# Design review: a minibinder against an Oscillospiraceae acyl-CoA thioesterase

The binder covers a helix face, a neighboring strand edge and the adjoining loops of an acyl-CoA thioesterase from Oscillospiraceae. All structures and binding effects described here are computed predictions, not laboratory measurements.

Target sequence: MKVVHHSNYIRWMEEARVYYLDKWGYNFRDLEESGLVSPVVSVTGRFVTSAEFTDEIIIYIGVSDLKSAKFVMNYRMIRESDGALVFEGESVHCFIREDRSIIRLERDLPGLYNKLKELKEQKDPD

Starting design, 81 residues: QELDLELPLFQSKDGEPERVRVRISRENGTYVARVIGSDPEDVRVILEPLPPPGTFQLTVFFFKGNAFRVLLFPVELDPPQ

Predicted complex (target, then binder):
Amino acid sequence: MKVVHHSNYIRWMEEARVYYLDKWGYNFRDLEESGLVSPVVSVTGRFVTSAEFTDEIIIYIGVSDLKSAKFVMNYRMIRESDGALVFEGESVHCFIREDRSIIRLERDLPGLYNKLKELKEQKDPD
Amino acid sequence: QELDLELPLFQSKDGEPERVRVRISRENGTYVARVIGSDPEDVRVILEPLPPPGTFQLTVFFFKGNAFRVLLFPVELDPPQ
């Protein structure tokens, strides 16, 4: 038995975010080479039903909010076999330089800002 | 000691599942998992111990059907002694 520990969902949120940022052209290797890091400011989540070993979980991401220096991503985790909602959550992010100064998204990362804005405007992405 | 697993993550064009090969081996006194072979792209694996000794969680991250996905397997291995 059989039920996965709830801490897994937090890791899965991070893995999904990293994957999609890379797919959009903003991988962490390139960001690190440009002198940026992306800390997680906060994470929240709601456990709806339990995932079990051998379940296949689909992770959908979106953008709930976009501000000058912060953005909020949202996550819905769906069991593939029956379409059940397993978990939903949000995480808050920013980018900082090595000297800890905060990046202004539209000014300093305009391509990413526009992508996040596009995702936020898909406010009913079902 | 090494353990090779074949995981049916994808379906081939002939309707048969394509398998991803994962090798679990002991390195520096711990078990690690790696994807072996040349396909498919964008598969990542993590092996973590669970509370009973010799019990592990193998987590597989992959992309299928335009969505990021996660699959978990329980794995039993000899305890490191």

The target helix presents N8, R11, W12, E15, Y19 and Y20. Binder strand 6 pairs with the strand edge and its preceding loop through backbone hydrogen bonds, from binder F68, V70 and L72 to target I59, I57 and T54, respectively. Binder strand 5 lays aromatic side chains against the helix, while strand 4 supplies salt bridges. Each trial mutates the current lead, which at first is the starting design.

## Around target E56

Trial 1 combines E48D, F62N and L71F, and predicted binding is essentially unchanged. The shorter D48 keeps the salt bridge to target R11, and F71 lies against target E56 as the leucine does. N62 gives up its contact with E56, which suggests that the ring at binder position 62 is dispensable. The starting design remains the lead.

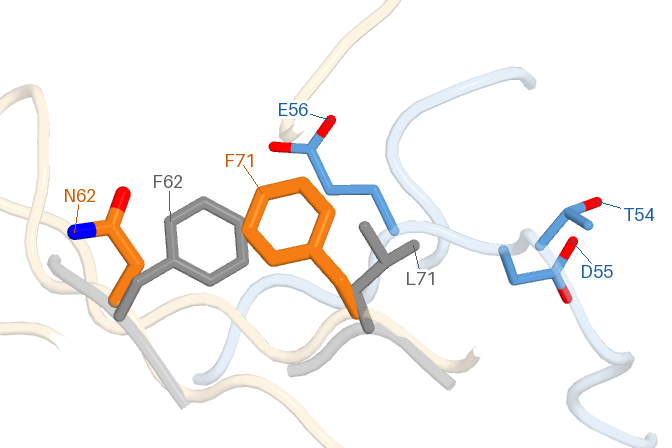
L71F and F62N beside target T54, D55 and E56, with old side chains in gray, new ones in orange and target residues in blue. The close-ups each come from a single predicted structure, whose polar contacts are dashed; the text follows the consensus of the predictions, so the two can differ.

Trial 2, L71K alone, is predicted to bind more tightly. The lysine retains the contact with target E56 and also reaches target T54, while binder V70 shifts its packing from target I59 to I57. A long, positively charged side chain plausibly suits this polar, acidic patch better than leucine, although no salt bridge appears. L71K is carried forward.

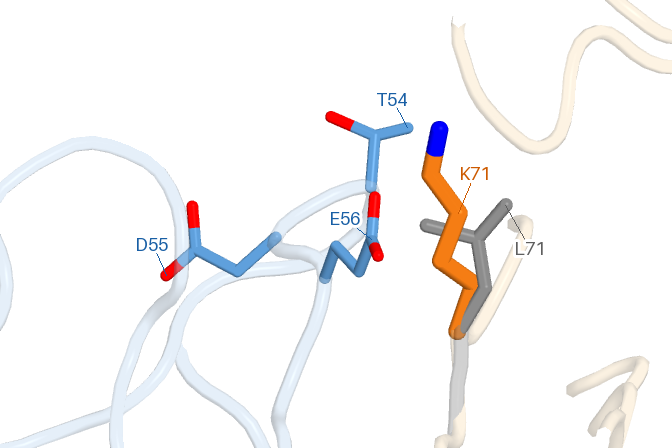
L71K beside target T54, D55 and E56.

## The V4, W12 and F53 pocket and the target helix

Trial 3 makes L72A, which is computed to be strongly unfavorable. On strand 6, the leucine fits among target V4, W12 and F53. Alanine keeps the backbone hydrogen bond and the F53 contact but cannot reach V4 or W12, probably leaving this hydrophobic pocket underfilled. The salt bridges from binder R44 and E48 to target E15 and R11 also disappear, though binder R23 picks up E15.

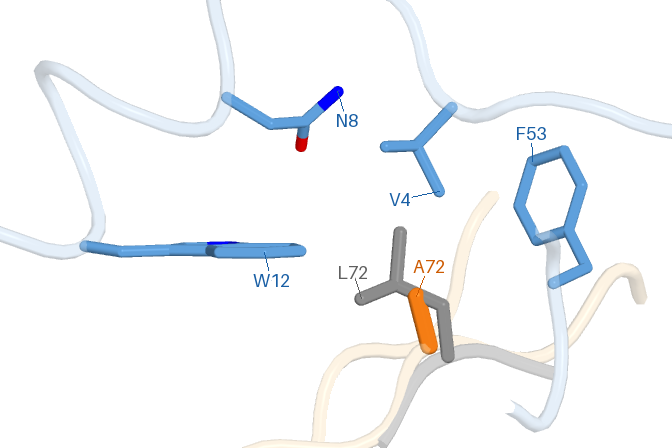
L72A among target V4, N8, W12 and F53.

Trial 4 joins Q11E and A67E to L72A, and the design is much less likely to bind, by the model. Where A67 only grazes the target strand, E67 rests on I58 and Y60 and hydrogen bonds to Y60. Binder position 11 makes no lasting contact before or after. The added contacts apparently cannot offset the loss of packing against target V4 and W12.

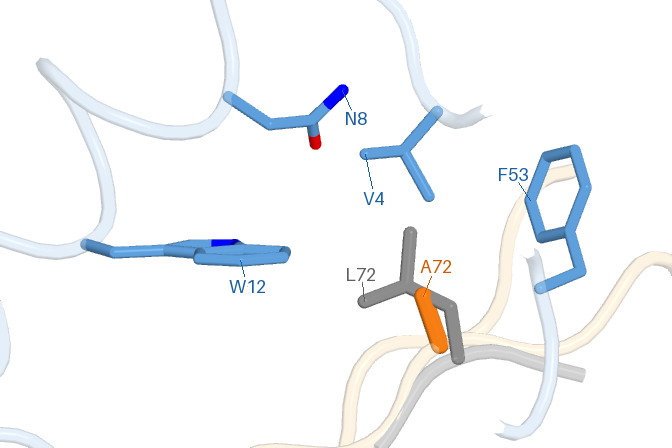
L72A with target V4, N8, W12 and F53.

With E48Y, F62Y and L72W, trial 5 is predicted to bind far more weakly. W72 touches target V3, V4 and F53 but loses W12, as though the large ring cannot sit where leucine does. Y48 forfeits the salt bridge to target R11, while Y62 adds a hydrogen bond to target E56. Either loss could contribute.

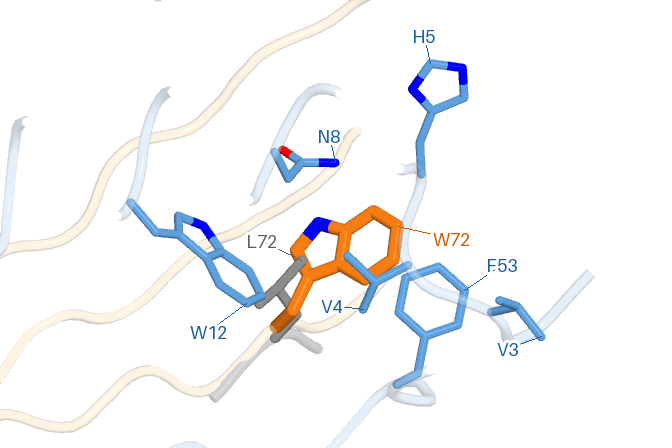
L72W among target V3, V4, H5, N8, W12 and F53.

Trial 6 brings together Q11R, N66D and L72A, a set computed to be highly unfavorable. Binder R11 finds no stable partner, and loop residue D66 only brushes target Y20, like the asparagine before it. A72 again loses target V4 and W12, and the strand 4 salt bridges go too. L72A alone is enough to produce a drop of this kind.

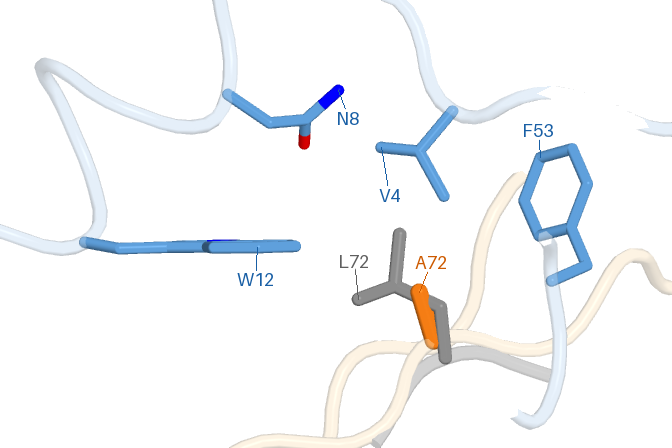
L72A beside target V4, N8, W12 and F53.

Trial 7 tests E48D, T55K and F63W, with little change in predicted binding. On strand 5, W63 covers the same target residues as phenylalanine: Y19, Y20 and K23. D48 again pairs with target R11, and binder position 55 has no stable contact with either side chain. The larger ring seems to add nothing, and the L71K design remains the current lead.

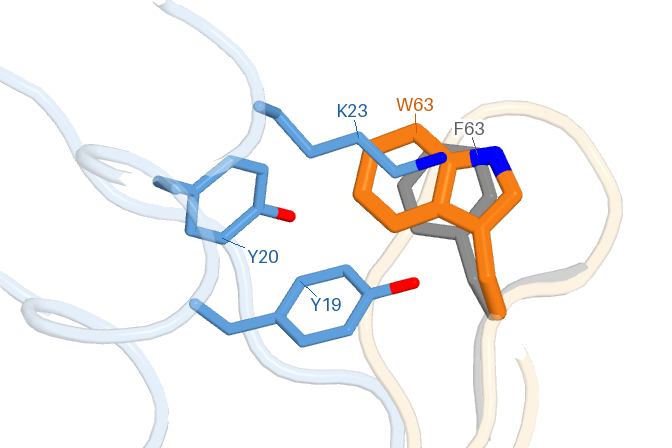
F63W against target Y19, Y20 and K23.

Trial 8, with L50F, F63I and L72Q, is predicted to bind more weakly. Q72 preserves leucine's pocket contacts and adds a hydrogen bond to target N8, but binder Q57 loses its own bond to N8, and the strand 4 salt bridges break. I63 reaches only target Y19, and F50 loses a marginal contact with target F53. Placing a polar amide among hydrophobic residues may be costly, though this trial does not isolate it.

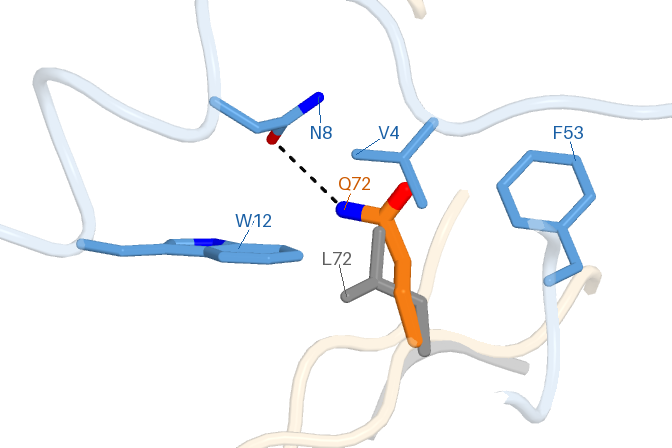
L72Q among target V4, N8, W12 and F53.

## The paired strands and adjoining loops

Trial 9 introduces F10Q, F68K and F73G, and the model finds binding much less likely. No reliable bound arrangement emerges, so only the old contacts offer clues. F68 normally nestles among target E15, A16, Y19, Y20 and I59, F73 rests on target T54, and F10 grazes target E56. A charge in the largely hydrophobic site of F68 is a likely problem, and glycine may also loosen strand 6.

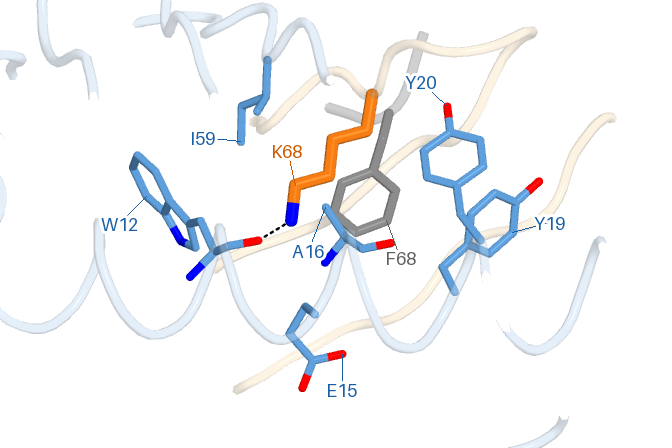
F68K with target W12, E15, A16, Y19, Y20 and I59.

In trial 10, F63Q, V70Y and L72F are computed to be very unfavorable. The binder cannot be placed with confidence. In the current lead, V70 and L72 both touch target W12 while their backbones pair with the target, so bulky rings may crowd that junction. Any effect of removing the F63 ring from the target helix cannot be separated out.

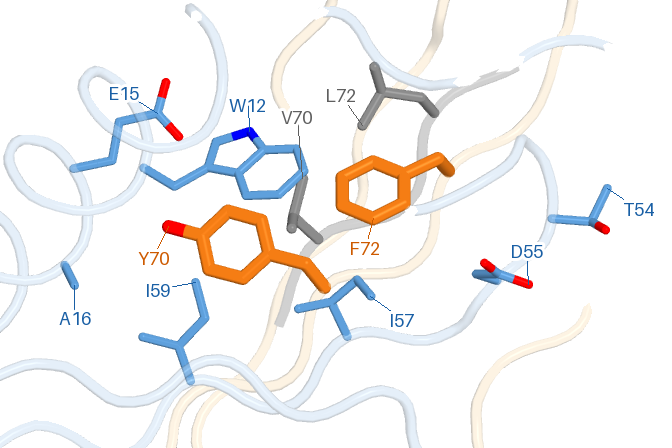
L72F and V70Y with target W12, E15, A16, T54, I57 and I59.

Trial 11 combines F63Q, R69V and L72Y and is predicted to bind much more weakly. Again the bound position is uncertain. Valine cannot reproduce the salt bridge from binder R69 to target E56, and tyrosine may be too large for leucine's pocket. Aromatic replacements at binder position 72 consistently accompany large losses, though always alongside other mutations.

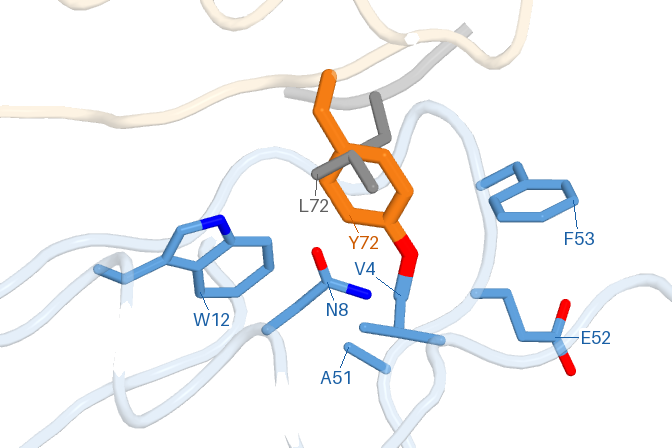
L72Y with target V4, N8, W12, A51, E52 and F53.

Trial 12 makes F61M, A67P and P74K, leaving the design far less likely to bind, by the model. M61 retains target W12 and E15, P67 settles against target I58 and Y60, and K74 keeps target F53 while hydrogen bonding to the backbone of M1. These contacts do not explain the drop. Proline may distort strand 6, since neighboring F68 loses its packing on target E15 and its backbone hydrogen bond to target Y20.

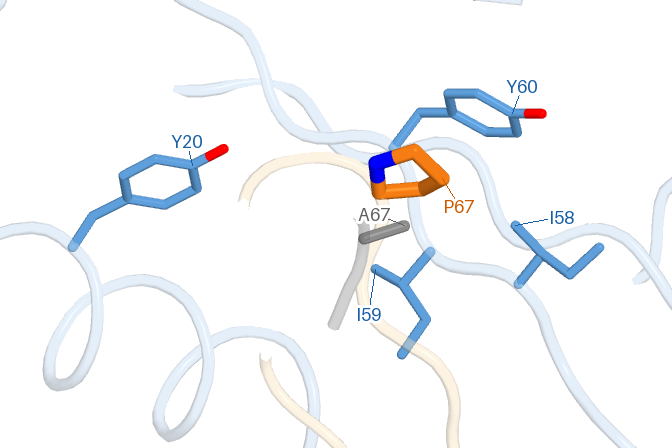
A67P beside target Y20, I58, I59 and Y60.

Trial 13 combines T59N, L72A and P74L and is predicted to bind more tightly. Where binder T59 only skims target W12, N59 hydrogen bonds from strand 5 to both N8 and W12. L74 keeps proline's contact with target F53 and extends to target M1. A72 still lacks the V4 and W12 contacts, and binder Q57 loses its bond to target N8, but this time the strand 4 salt bridges survive and that strand gains packing against the helix.

Because L72A alone is strongly unfavorable in the model, its companions appear to compensate, perhaps by engaging the pocket from its edges. Neither can be credited separately. All three mutations join L71K in the current lead.

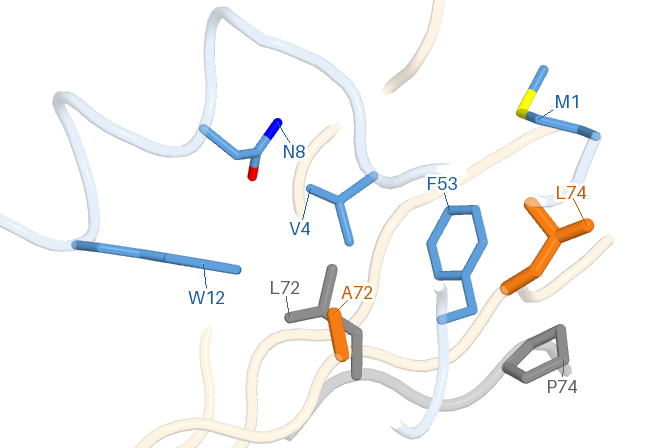
L72A and P74L among target M1, V4, N8, W12 and F53.

## The rim around target Y20, E56 and Y60

Trial 14 isolates A67E, which is computed to be roughly neutral. Glutamate again turns a glancing contact into packing on target I58 and Y60, with a hydrogen bond to Y60. Elsewhere, binder R69 loses a salt bridge to target E80, binder F63 leaves target Y20, and binder R44 approaches the like-charged target R29. Gains and losses may cancel, and the mutation is not kept.

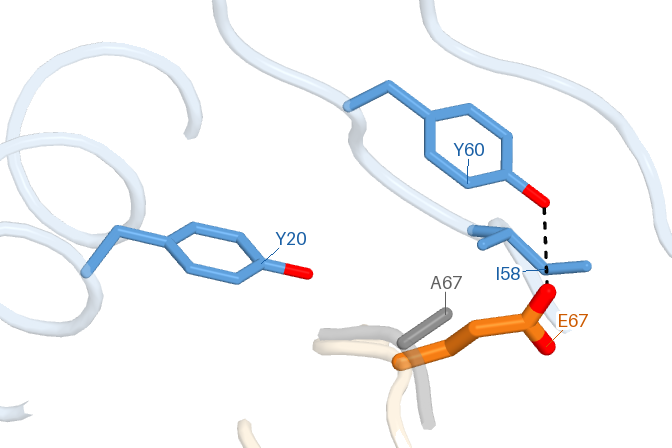
A67E beside target Y20, I58 and Y60.

For trial 15, with F10Y, F62I and K71G, the prediction is weaker binding. In the current lead, K71 lies across target T54, D55 and E56, whereas glycine scarcely reaches D55. I62 loses target E56, although Y10 gains packing and a backbone hydrogen bond there. Losing the lysine is a plausible cause given trial 2, but the mutations are not tested separately.

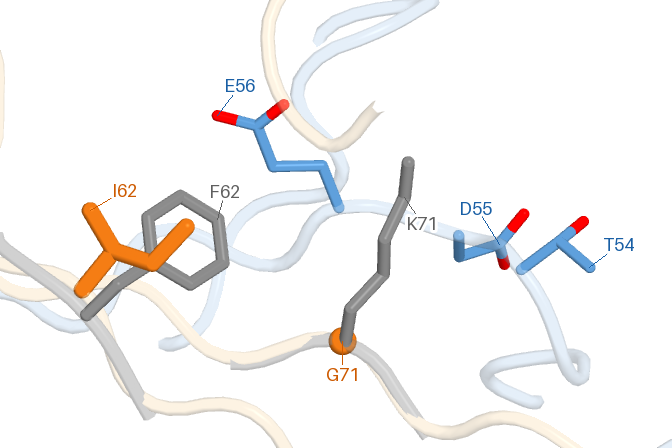
K71G and F62I beside target T54, D55 and E56.

Trial 16, F63R, leaves the design about as likely to bind, by the model. Phenylalanine covers target Y19 and Y20, while arginine makes only slight contact with Y19. This aromatic packing therefore seems to contribute little in the current lead, which cautions against blaming position 63 for the earlier losses. The lead keeps F63.

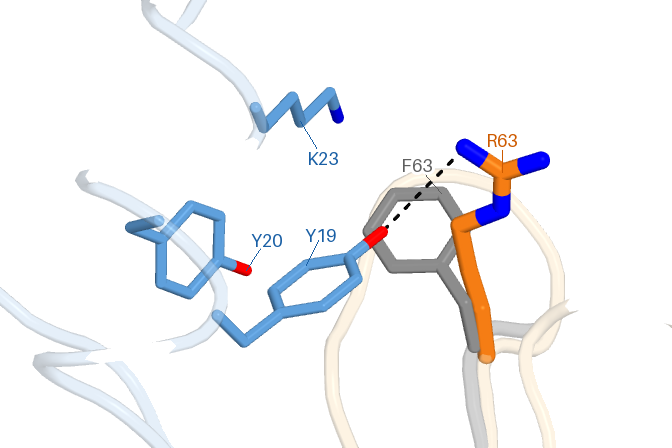
F63R near target Y19, Y20 and K23.

Trial 17 makes K64R, with no appreciable change in predicted affinity. The arginine on strand 5 keeps lysine's salt bridge to target E56 and adds another to target E80. An extra ion pair may be worth little where water competes for the charges, and the mutation is not adopted.

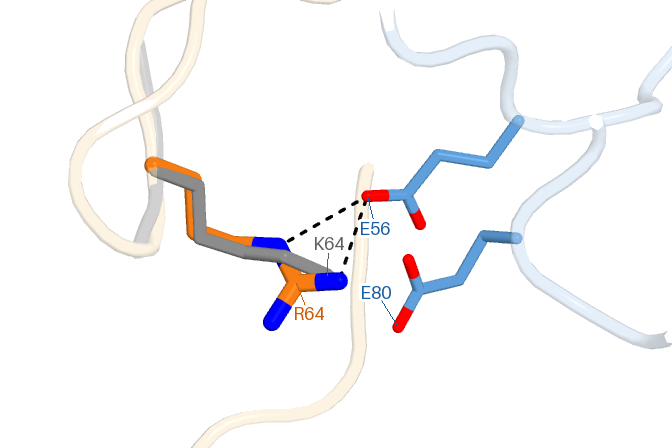
K64R with target E56 and E80.

## The whole interface

The best design overall comes from trial 13. It carries T59N, L71K, L72A and P74L, has a confidently modelled interface, and is predicted to bind more tightly than the starting design.

Final sequence: QELDLELPLFQSKDGEPERVRVRISRENGTYVARVIGSDPEDVRVILEPLPPPGTFQLNVFFFKGNAFRVKAFLVELDPPQ

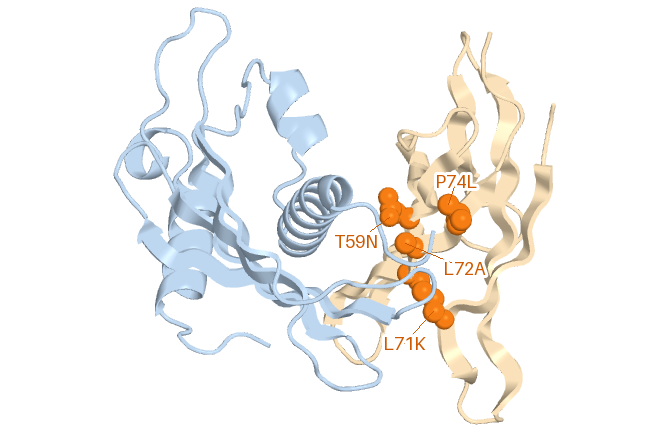
The final complex, with the target in pale blue, the binder in pale orange and side chains that differ from the start as orange spheres.

The predictions favor a binder strand that pairs with target T54, I57 and I59, with a hydrophobic ring at binder position 68 and a compact side chain at 70, although neither position is varied alone. At position 71 they favor lysine over leucine beside the target's acidic patch. Around target V4, W12 and F53, they favor either leucine at binder position 72 or, better, alanine accompanied by a hydrogen-bonding asparagine at 59 and a hydrophobic leucine at 74. The favored designs also keep binder R44 opposite target E15 and an acid at position 48 opposite target R11.

Binder position 63 tolerates tryptophan or arginine, and extra contacts from R64 or E67 bring no predicted gain. The predictions argue against shrinking position 72 without support from its neighbors. With less certainty, because the mutations come in groups, they also disfavor aromatic rings at 70 or 72, a charge at 68, and proline at 67 or glycine at 71 or 73 in the pairing strand.